# Fitting a minibinder to a nitrogen regulatory protein

How can a small helical protein cover nonpolar surface while satisfying the charged groups beside it? This site on a nitrogen regulatory protein from Alphaproteobacteria mixes leucines and isoleucines with arginines, acidic residues and glycine-rich loops.

Target: MKISNFISPDDLFIRLKANSKKQVLQEMVKLAASRASHIDQREVFDLLIDRERLGCTGIGKGIAIPHTRCSLASNEVNPIAILATLDKAIDFEASDDEPVDIVFMLLAPDTGGGEHLTVLALASRLLSTEGIADNLRKATTVDEAWSAILNAGNAVAAA

Starting 74-residue binder: SEFKKIIKKLYKLVDKAKKKGHSEKLIKNVEKVIEIVKEAEKAEGKLSDKSKKDLVKFYWLVVEDFEEYVDENQ

The two are predicted to dock like this:
């Protein structure tokens, strides 16, 4: 099972400009809303902030995986994933005090059966693979970032 | 290992979900996560100590999220 079964190049955004944790989450919710119908951006943003208060989703290496359950379109059964690199690292309030410049946001439909948790487990394993964070930071195009994901995903799956 | 502890907890969550009558879909998704964690355990020698600790920390967050699902009434 590979992360590429759940995300595509259209879910990647390179070198986003944002100066704070709140701004990153707002921008990424806005991106998700442009890709899916019926997202209440304010509600989703508040849910993401509330989830972060329960425990920061920074996983080290400048990577965070903010996620929440939320209301999506009634026929939506799949999680919505956005992977972004940031123009500069920002304070994500991570327990290790490392600033974050790679963010994988995941929105799960309320009507789902926990499919997003499978995606989270795959994404965190991929993003913890040696070299993936550096290759994502070097990427200046979506195609470069996607190739880094595919190469890291193939190495994990072959193991 | 820490991965074995996570796997053990996830199996307990599968059992709890079955007892509470949760959907087959939720149970299957927990079982898929168990397989993902087992694959990470098999490959743990390819992870630095820091990467392993960070991944284990995140997998415990995933366990907490599943536990919230399982604790919900049907």
């Amino acid at each position: 099972m590979k992360i590429s079964n759940f995300i595509s190049p259209d879910d990647l955004f390179i070198r986003l400009k944002a100066n704070s944790k709140k701004q990153v989450l707002q921008e990424m919710v806005k991106l998700a809303a442009s890709r899916a119908s019926h997202i209440d951006q304010r509600e989703v943003f508040d849910l993401l902030i509330d989830r972060e208060r329960l425990g920061c989703t920074g996983i080290g290496k400048g990577i965070a995986i903010p996620h929440t359950r939320c209301s999506l379109a009634s026929n939506e059964v799949n999680p919505i994933a956005i992977l972004a690199t940031l123009d500069k690292a920002i304070d994500f309030e991570a327990s290790d005090d490392e600033p974050v410049d790679i963010v994988f946001m995941l929105l799960a439909p309320d009507t789902g059966g926990g499919e997003h948790l499978t995606v989270l487990a795959l994404a965190s394993r991929l993003l913890s693979t040696e070299g993936i964070a550096d290759n994502l930071r070097k990427a200046t195009t979506v195609d470069e970032a996607w190739s880094a994901i595919l190469n890291a995903g193939n190495a994990v799956a072959a193991a | 290992s820490e991965f074995k502890k996570i796997i053990k907890k996830l199996y307990k969550l599968v059992d709890k979900a079955k007892k509470k009558g949760h959907s087959e879909k939720l149970i299957k998704n927990v079982e898929k996560v168990i397989e993902i964690v087992k694959e990470a355990e098999k490959a743990e020698g390819k992870l630095s100590d820091k990467s392993k600790k960070d991944l284990v920390k995140f997998y415990w967050l995933v366990v907490e999220d599943f536990e919230e699902y399982v604790d919900e009434n049907q």

All structures and outcomes here come from computation, not experiment. Each mutant is compared with the parent, the best design so far, and its mutations carry forward only if it improves on that parent. Residues belong to the binder unless marked as the target's.

## Around target Arg125 and His67

Glu39 forms a salt bridge with target Arg125, while Phe58 nestles among target Ile59, Ile65, His67, Leu120 and Ser124. What happens to predicted binding with Glu39Tyr and Phe58Tyr?

Result: It stays about level. Tyr39 trades the bridge for hydrogen bonds to the target's C-terminal backbone, and Tyr58 hydrogen-bonds to target His67 and the Ile65 backbone. Gains may offset losses.

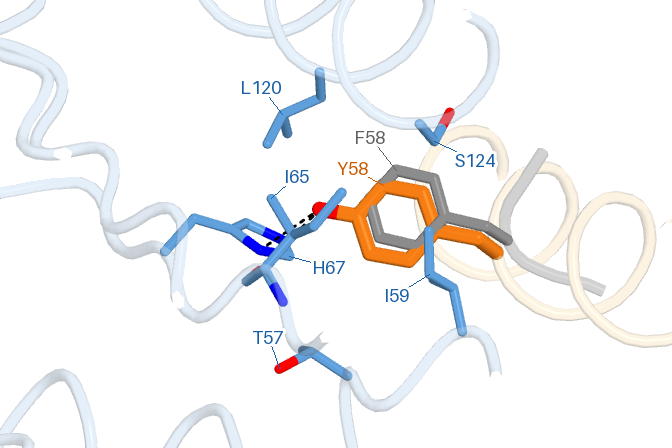
Phe58Tyr, with the old side chain gray, the new one orange, and target residues including Ile65 and His67 blue. Dashes in these pictures mark polar contacts in a single prediction; the text follows the consensus of the predictions, so the two can differ.

Leu55 rests against target Ser124 and Arg125, and Leu61 grazes target Arg51. With Leu55Met and Leu61Asp, does modelled binding drop?

Result: Yes, sharply. Met55 keeps only target Arg125, Asp61 finds no steady partner, and Asp65 loses its salt bridge to target Arg51. The added carboxylate may disturb its acidic neighbour.

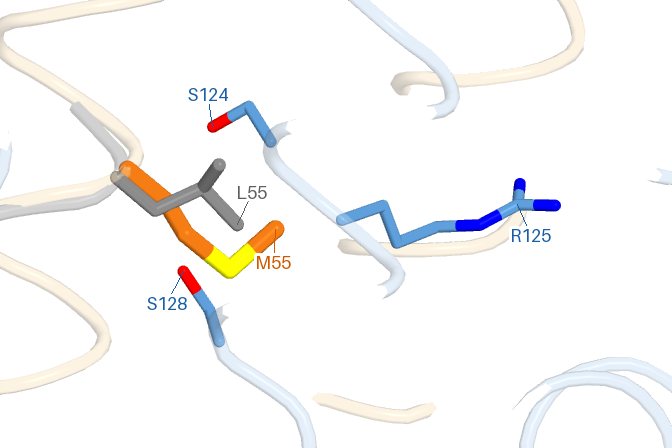
Leu55Met beside target Ser124, Arg125 and Ser128.

Lys32 touches target Met1 and Thr118, while Asp65 pairs with target Arg51 and hydrogen-bonds to target His67. Would Lys32Asn with Asp65Leu be a step backward?

Result: Yes, predicted binding worsens. Asn32 retains only target Met1, and Leu65 only target His67. Leucine cannot replace the carboxylate's polar bonds, which probably contributes.

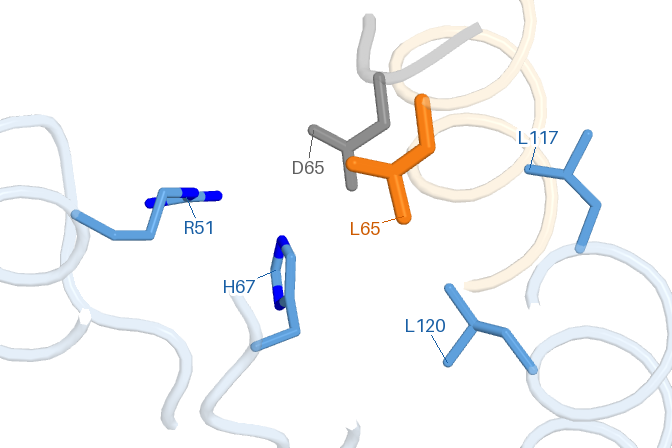
Asp65Leu near target Arg51, His67 and Leu117.

## The target helix around Ala121

Ile36 sits among target Thr118, Ala121, Leu122 and Arg125, and Ser51 hydrogen-bonds to target Lys61. Is computed binding impaired by Ile36Phe with Ser51Asp?

Result: Yes, severely. Asp51 gains a salt bridge to target Lys61, but Phe36 exchanges target Thr118 and Arg125 for Met1. Ala40 and Leu55 also leave that arginine, suggesting that the ring fits poorly.

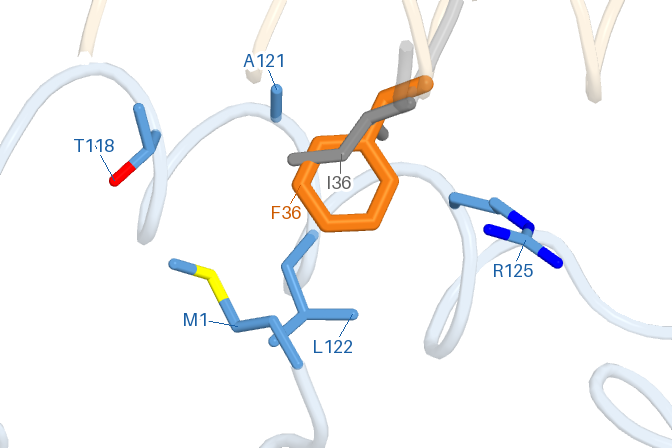
Ile36Phe among target Met1, Ala121, Leu122 and Arg125.

Ile36Ser changes the same helix-facing residue, and Glu72Asp shortens the salt-bridge partner of target Arg69. How does this mutant compare with the parent?

Result: It is predicted to bind far more weakly. Ser36 only skims the target helix, and Asp72 loses the bridge. Both side chains may be too short.

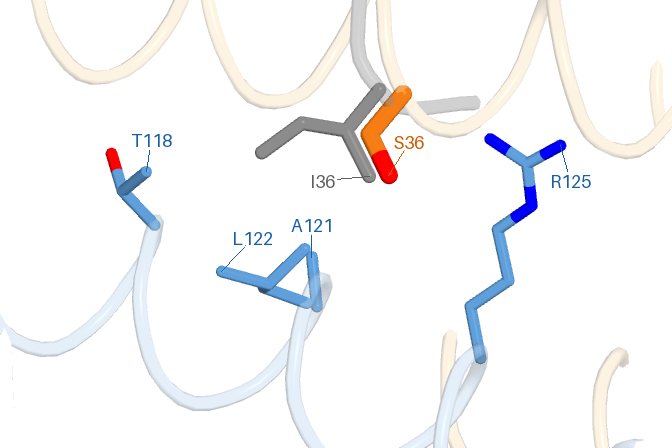
Ile36Ser facing target Thr118, Ala121, Leu122 and Arg125.

Lys32 meets target Met1 and Thr118, while Tyr59 hydrogen-bonds to the backbone of target Ala121. What do Lys32Leu and Tyr59Trp do to predicted binding?

Result: It decreases. Leu32 keeps both partners, and Trp59 still touches target Ala121 but without the hydrogen bond. Losing the tyrosine hydroxyl is a plausible cost.

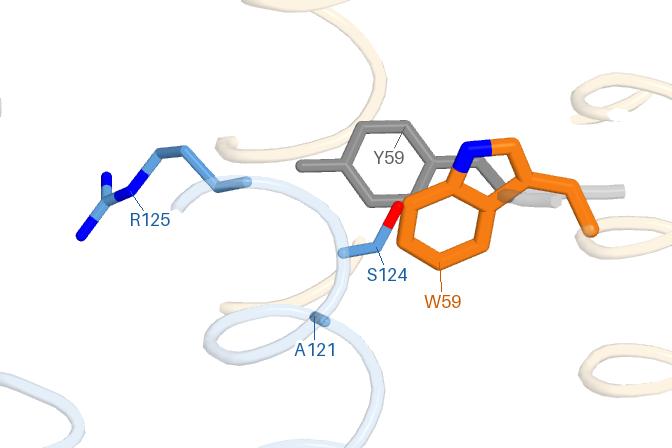
Tyr59Trp beside target Ala121, Ser124 and Arg125.

## Along binder helices 2 and 3

Lys57 hydrogen-bonds to target Ser95, whereas Glu68 has no lasting target contact. Does modelled binding fall with Lys57Ile and Glu68Phe?

Result: Yes, it falls. Ile57 reaches target Ile59 and Phe68 reaches target Leu54, but Ile36 and Ala40 lose contacts with the target helix. The new nonpolar contacts may shift the binder unfavorably.

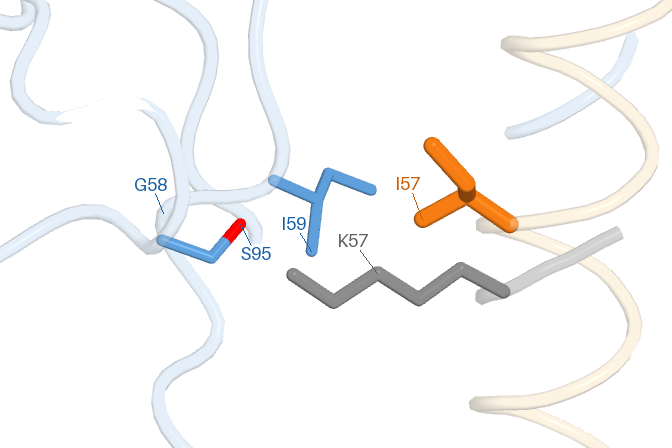
Lys57Ile near target Gly58, Ile59 and Ser95.

Glu39 pairs with target Arg125, and Phe66 leans on target Leu117. Would Glu39Leu with Phe66Tyr set the binder back?

Result: Yes, predicted binding worsens greatly. Tyr66 hydrogen-bonds to the backbone of target Gly114. Leu39 holds target Arg125 only through a backbone hydrogen bond, and Ile36 and Ala40 lose contacts there. Loosening around this arginine may contribute.

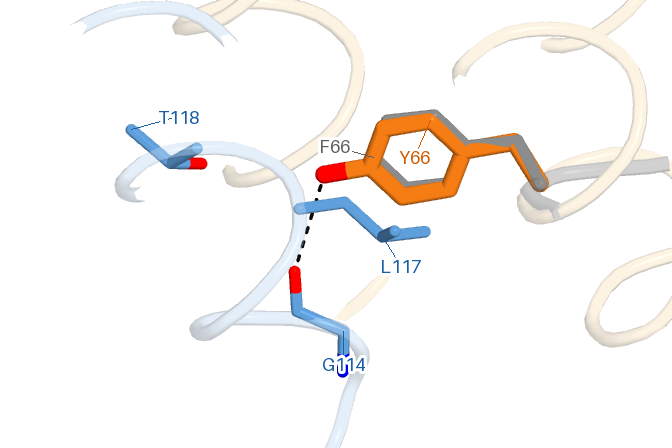
Phe66Tyr beside target Gly114, Leu117 and Thr118.

Ala40 contacts target Arg125, and Val62 brushes target Leu117 and Leu120. Do Ala40Gly and Val62Met impair computed binding?

Result: Yes, it is impaired. Gly40 almost loses the arginine, while Met62 reaches target Ala121 and Tyr59 loses its hydrogen bond there. Glycine may loosen the helix, and methionine may crowd the tyrosine.

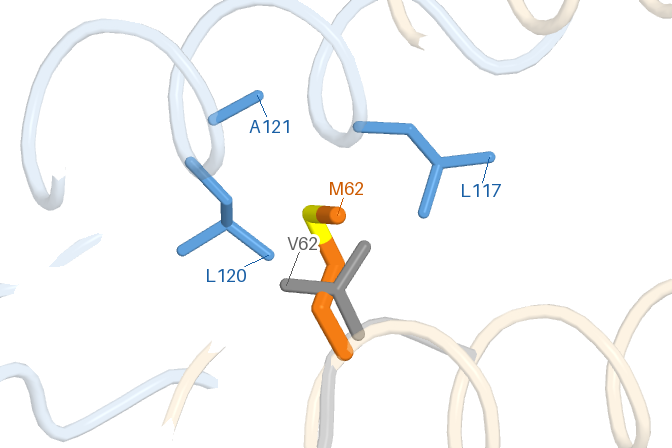
Val62Met near target Leu117, Leu120 and Ala121.

## The target loop at Gly113 and its surroundings

Lys25 and Glu39 form salt bridges with target Glu115 and Arg125, respectively. How does a mutant with Lys25Arg and Glu39Asp compare with the parent?

Result: It is expected to bind much as the parent does. Arg25 adds contact with target Val77, and both bridges survive, probably because both charges are conserved.

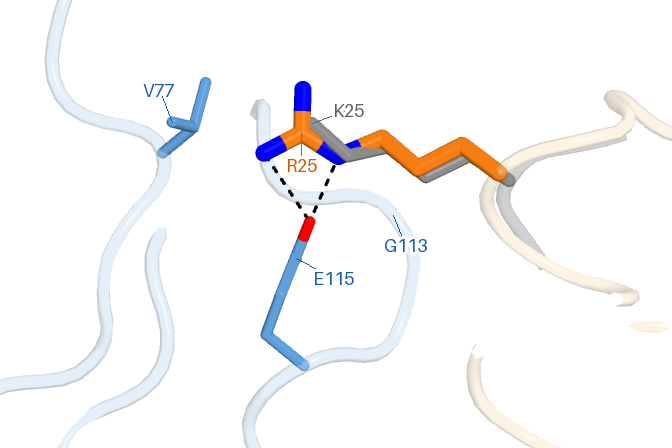
Lys25Arg beside target Val77, Gly113 and Glu115.

Leu26 grazes target Gly113 and Gly114. Tyr69 hydrogen-bonds to target Arg69 and touches target Gly114, His116 and Leu117. What happens with Leu26Met and Tyr69Leu?

Result: Predicted binding increases, and this mutant becomes the parent. Met26 settles against target Gly113, Leu69 touches only target Arg69, and Phe66 gains target Gly114. The loop may fit better, though neither mutation can be credited alone.

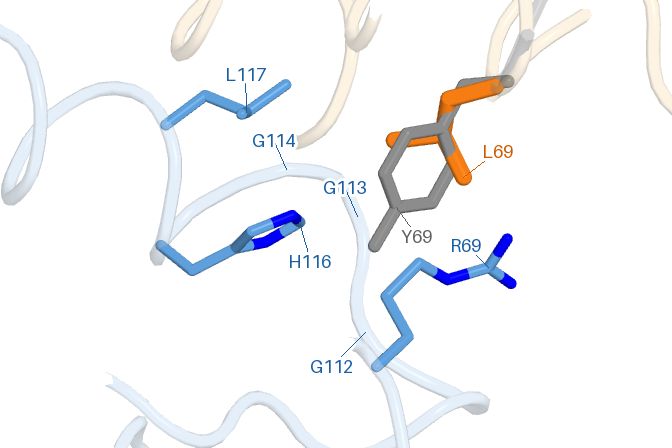
Tyr69Leu near target Arg69, Gly114, His116 and Leu117.

Lys32 contacts target Met1 and Thr118, and Phe66 now covers target Gly114 and Leu117. With Lys32Tyr and Phe66Trp, does modelled binding drop?

Result: Yes, it drops. Tyr32 adds target Leu122 and a hydrogen bond to target Met1, and Trp66 keeps both partners. However, Met26 and Asn29 lose contacts, so the bulkier residues may displace their neighbours.

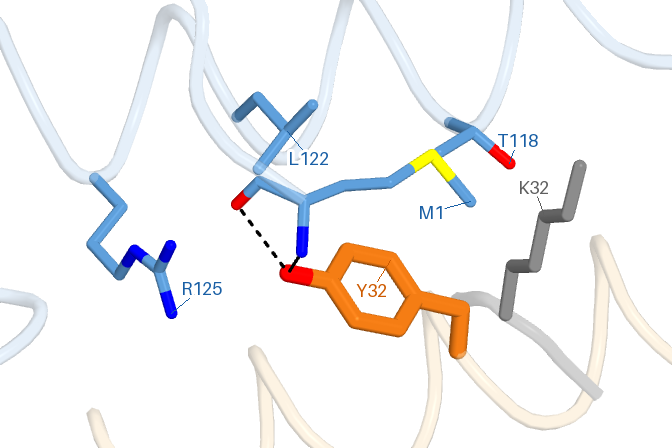
Lys32Tyr among target Met1, Thr118 and Leu122.

Glu39 and Asp65 form salt bridges with target Arg125 and Arg51, respectively. Would Glu39Thr with Asp65Ile be a step backward?

Result: Yes, predicted binding is much worse. Thr39 scarcely reaches its arginine, and Ile65 lies against target His67 and Leu117 without polar bonds. Losing both bridges is a likely cause.

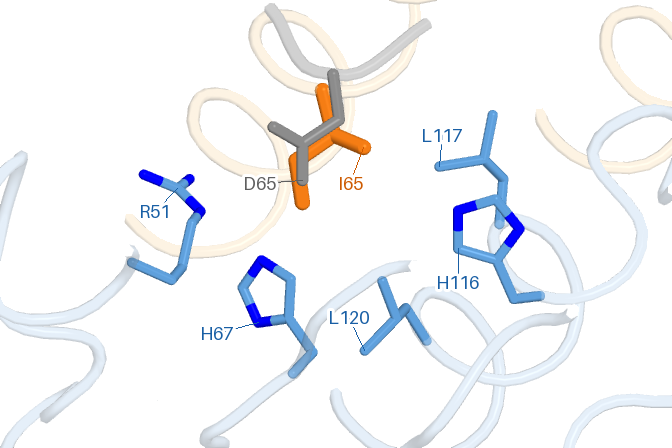
Asp65Ile facing target Arg51, His67 and Leu117.

## The target helix near Ser128

Ala40 touches target Arg125, and Val62 now rests on target Leu117. Is computed binding impaired by Ala40Phe with Val62Ile?

Result: Not at all; it is enhanced, and both mutations join the parent. Phe40 spans target Arg125 and Ser128, while Ile62 makes only glancing contacts. A ring against arginine could explain the gain, but neither mutation is tested separately.

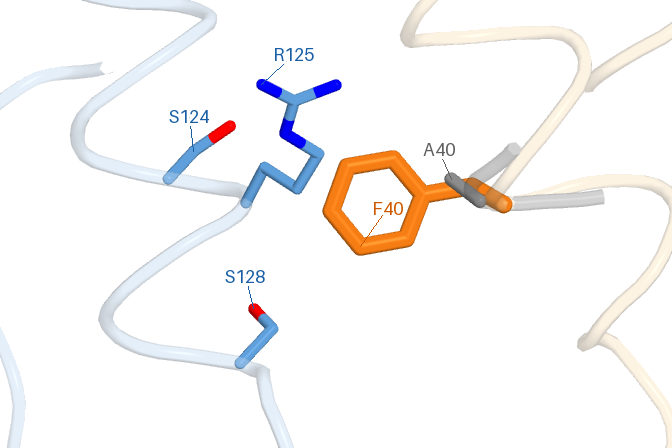
Ala40Phe near target Ser124, Arg125 and Ser128, with the earlier binder overlaid on the mutant's pose.

In this parent, Glu39 still pairs with target Arg125, and Leu55 contacts target Ile59. How does the mutant with Glu39Ser and Leu55Phe compare?

Result: It is predicted to bind more weakly. Ser39 loses the bridge, and Phe55 gains target Ser128 as Phe40 loses it. The two rings may compete for space.

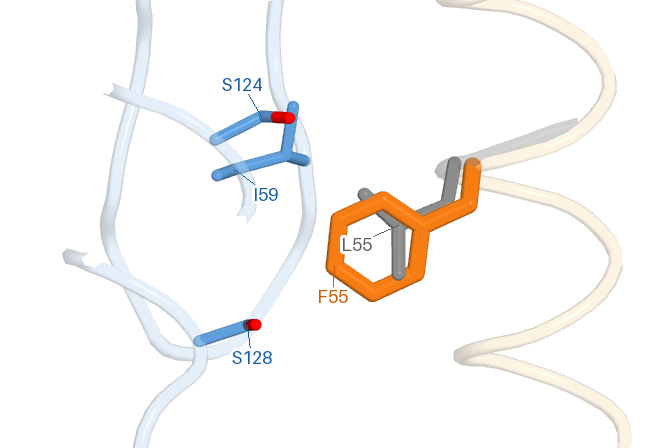
Leu55Phe beside target Ile59, Ser124 and Ser128.

## Target Arg51 and the loops at Gly60 and Asp96

Ser51 now only brushes target Ile59, Gly60 and Lys61, and Lys57 lacks a steady partner. What happens with Ser51Thr and Lys57Arg?

Result: Predicted binding stays roughly put. Thr51 remains marginal, and Arg57 reaches target Cys56. These conservative mutations probably alter little that matters.

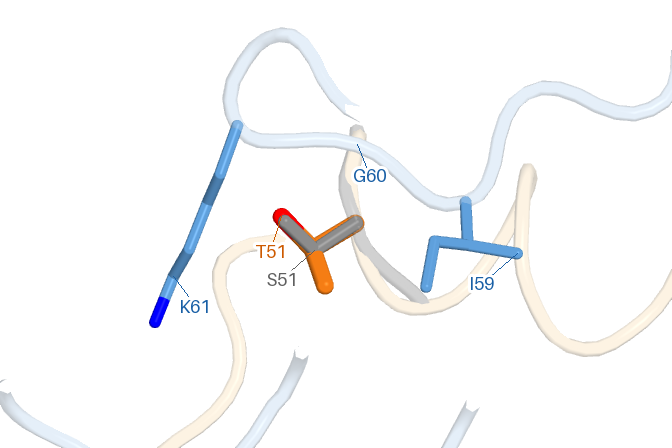
Ser51Thr near target Ile59, Gly60 and Lys61.

Lys46 makes no lasting target contact, while Asp65 pairs with target Arg51 and touches target Leu117. Does modelled binding drop with Lys46Arg and Asp65Glu?

Result: No, it holds about steady. Arg46 grazes target Ala159, and Glu65 keeps the bridge while hydrogen-bonding to target His67. Charge seems to matter more than length at position 65.

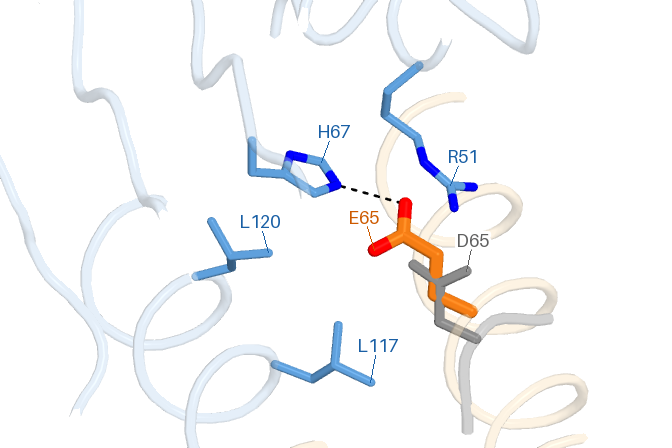
Asp65Glu facing target Arg51, His67 and Leu117.

Lys50 forms a salt bridge with target Asp96 and touches target Glu98, while Lys46 remains unengaged. Would Lys46Arg with Lys50Arg be a step backward?

Result: No, predicted binding essentially stands still. Arg46 touches target Ala158, and Arg50 moves the bridge to target Glu98, apparently an even trade.

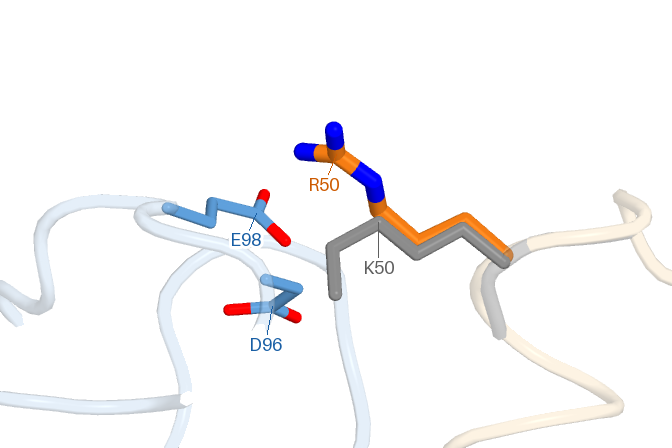
Lys50Arg beside target Asp96 and Glu98.

## The whole interface

The best design carries Leu26Met, Ala40Phe, Val62Ile and Tyr69Leu. Its interface is modelled with confidence, and it is predicted to bind far better than the starting binder.

Final sequence: SEFKKIIKKLYKLVDKAKKKGHSEKMIKNVEKVIEIVKEFEKAEGKLSDKSKKDLVKFYWLIVEDFEELVDENQ

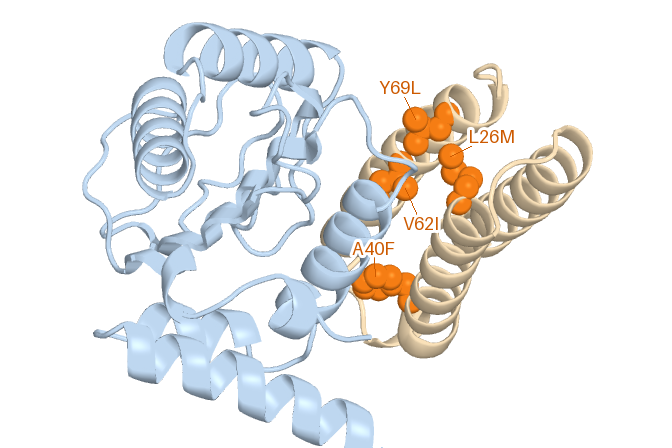
The final complex, with the target pale blue, the binder pale orange and the mutated side chains as orange spheres.

The predictions favor a closely fitted nonpolar core. Ile36 and Phe40 cover the target helix around Arg125, Phe58 meets target Ile59 and Ile65, and Phe66 rests on target Leu117. Tyr59 adds a hydrogen bond to the backbone of target Ala121. Met26, against the target's glycine-rich loop, is favored together with Leu69, as Phe40 is with Ile62.

Around this core, they favor complementary charges, especially Asp or Glu at 65 for target Arg51. Either Lys or Arg serves at 25 and 50, and Glu72 reaches target Arg69. An acid at 39 suits target Arg125, although tyrosine is tolerated there alongside Tyr58.

Because mutations come in pairs, individual blame is uncertain. Still, the predictions argue against serine or phenylalanine at 36, nonpolar residues at 65, an acid at 61, and extra bulk that gains contacts at its neighbours' expense.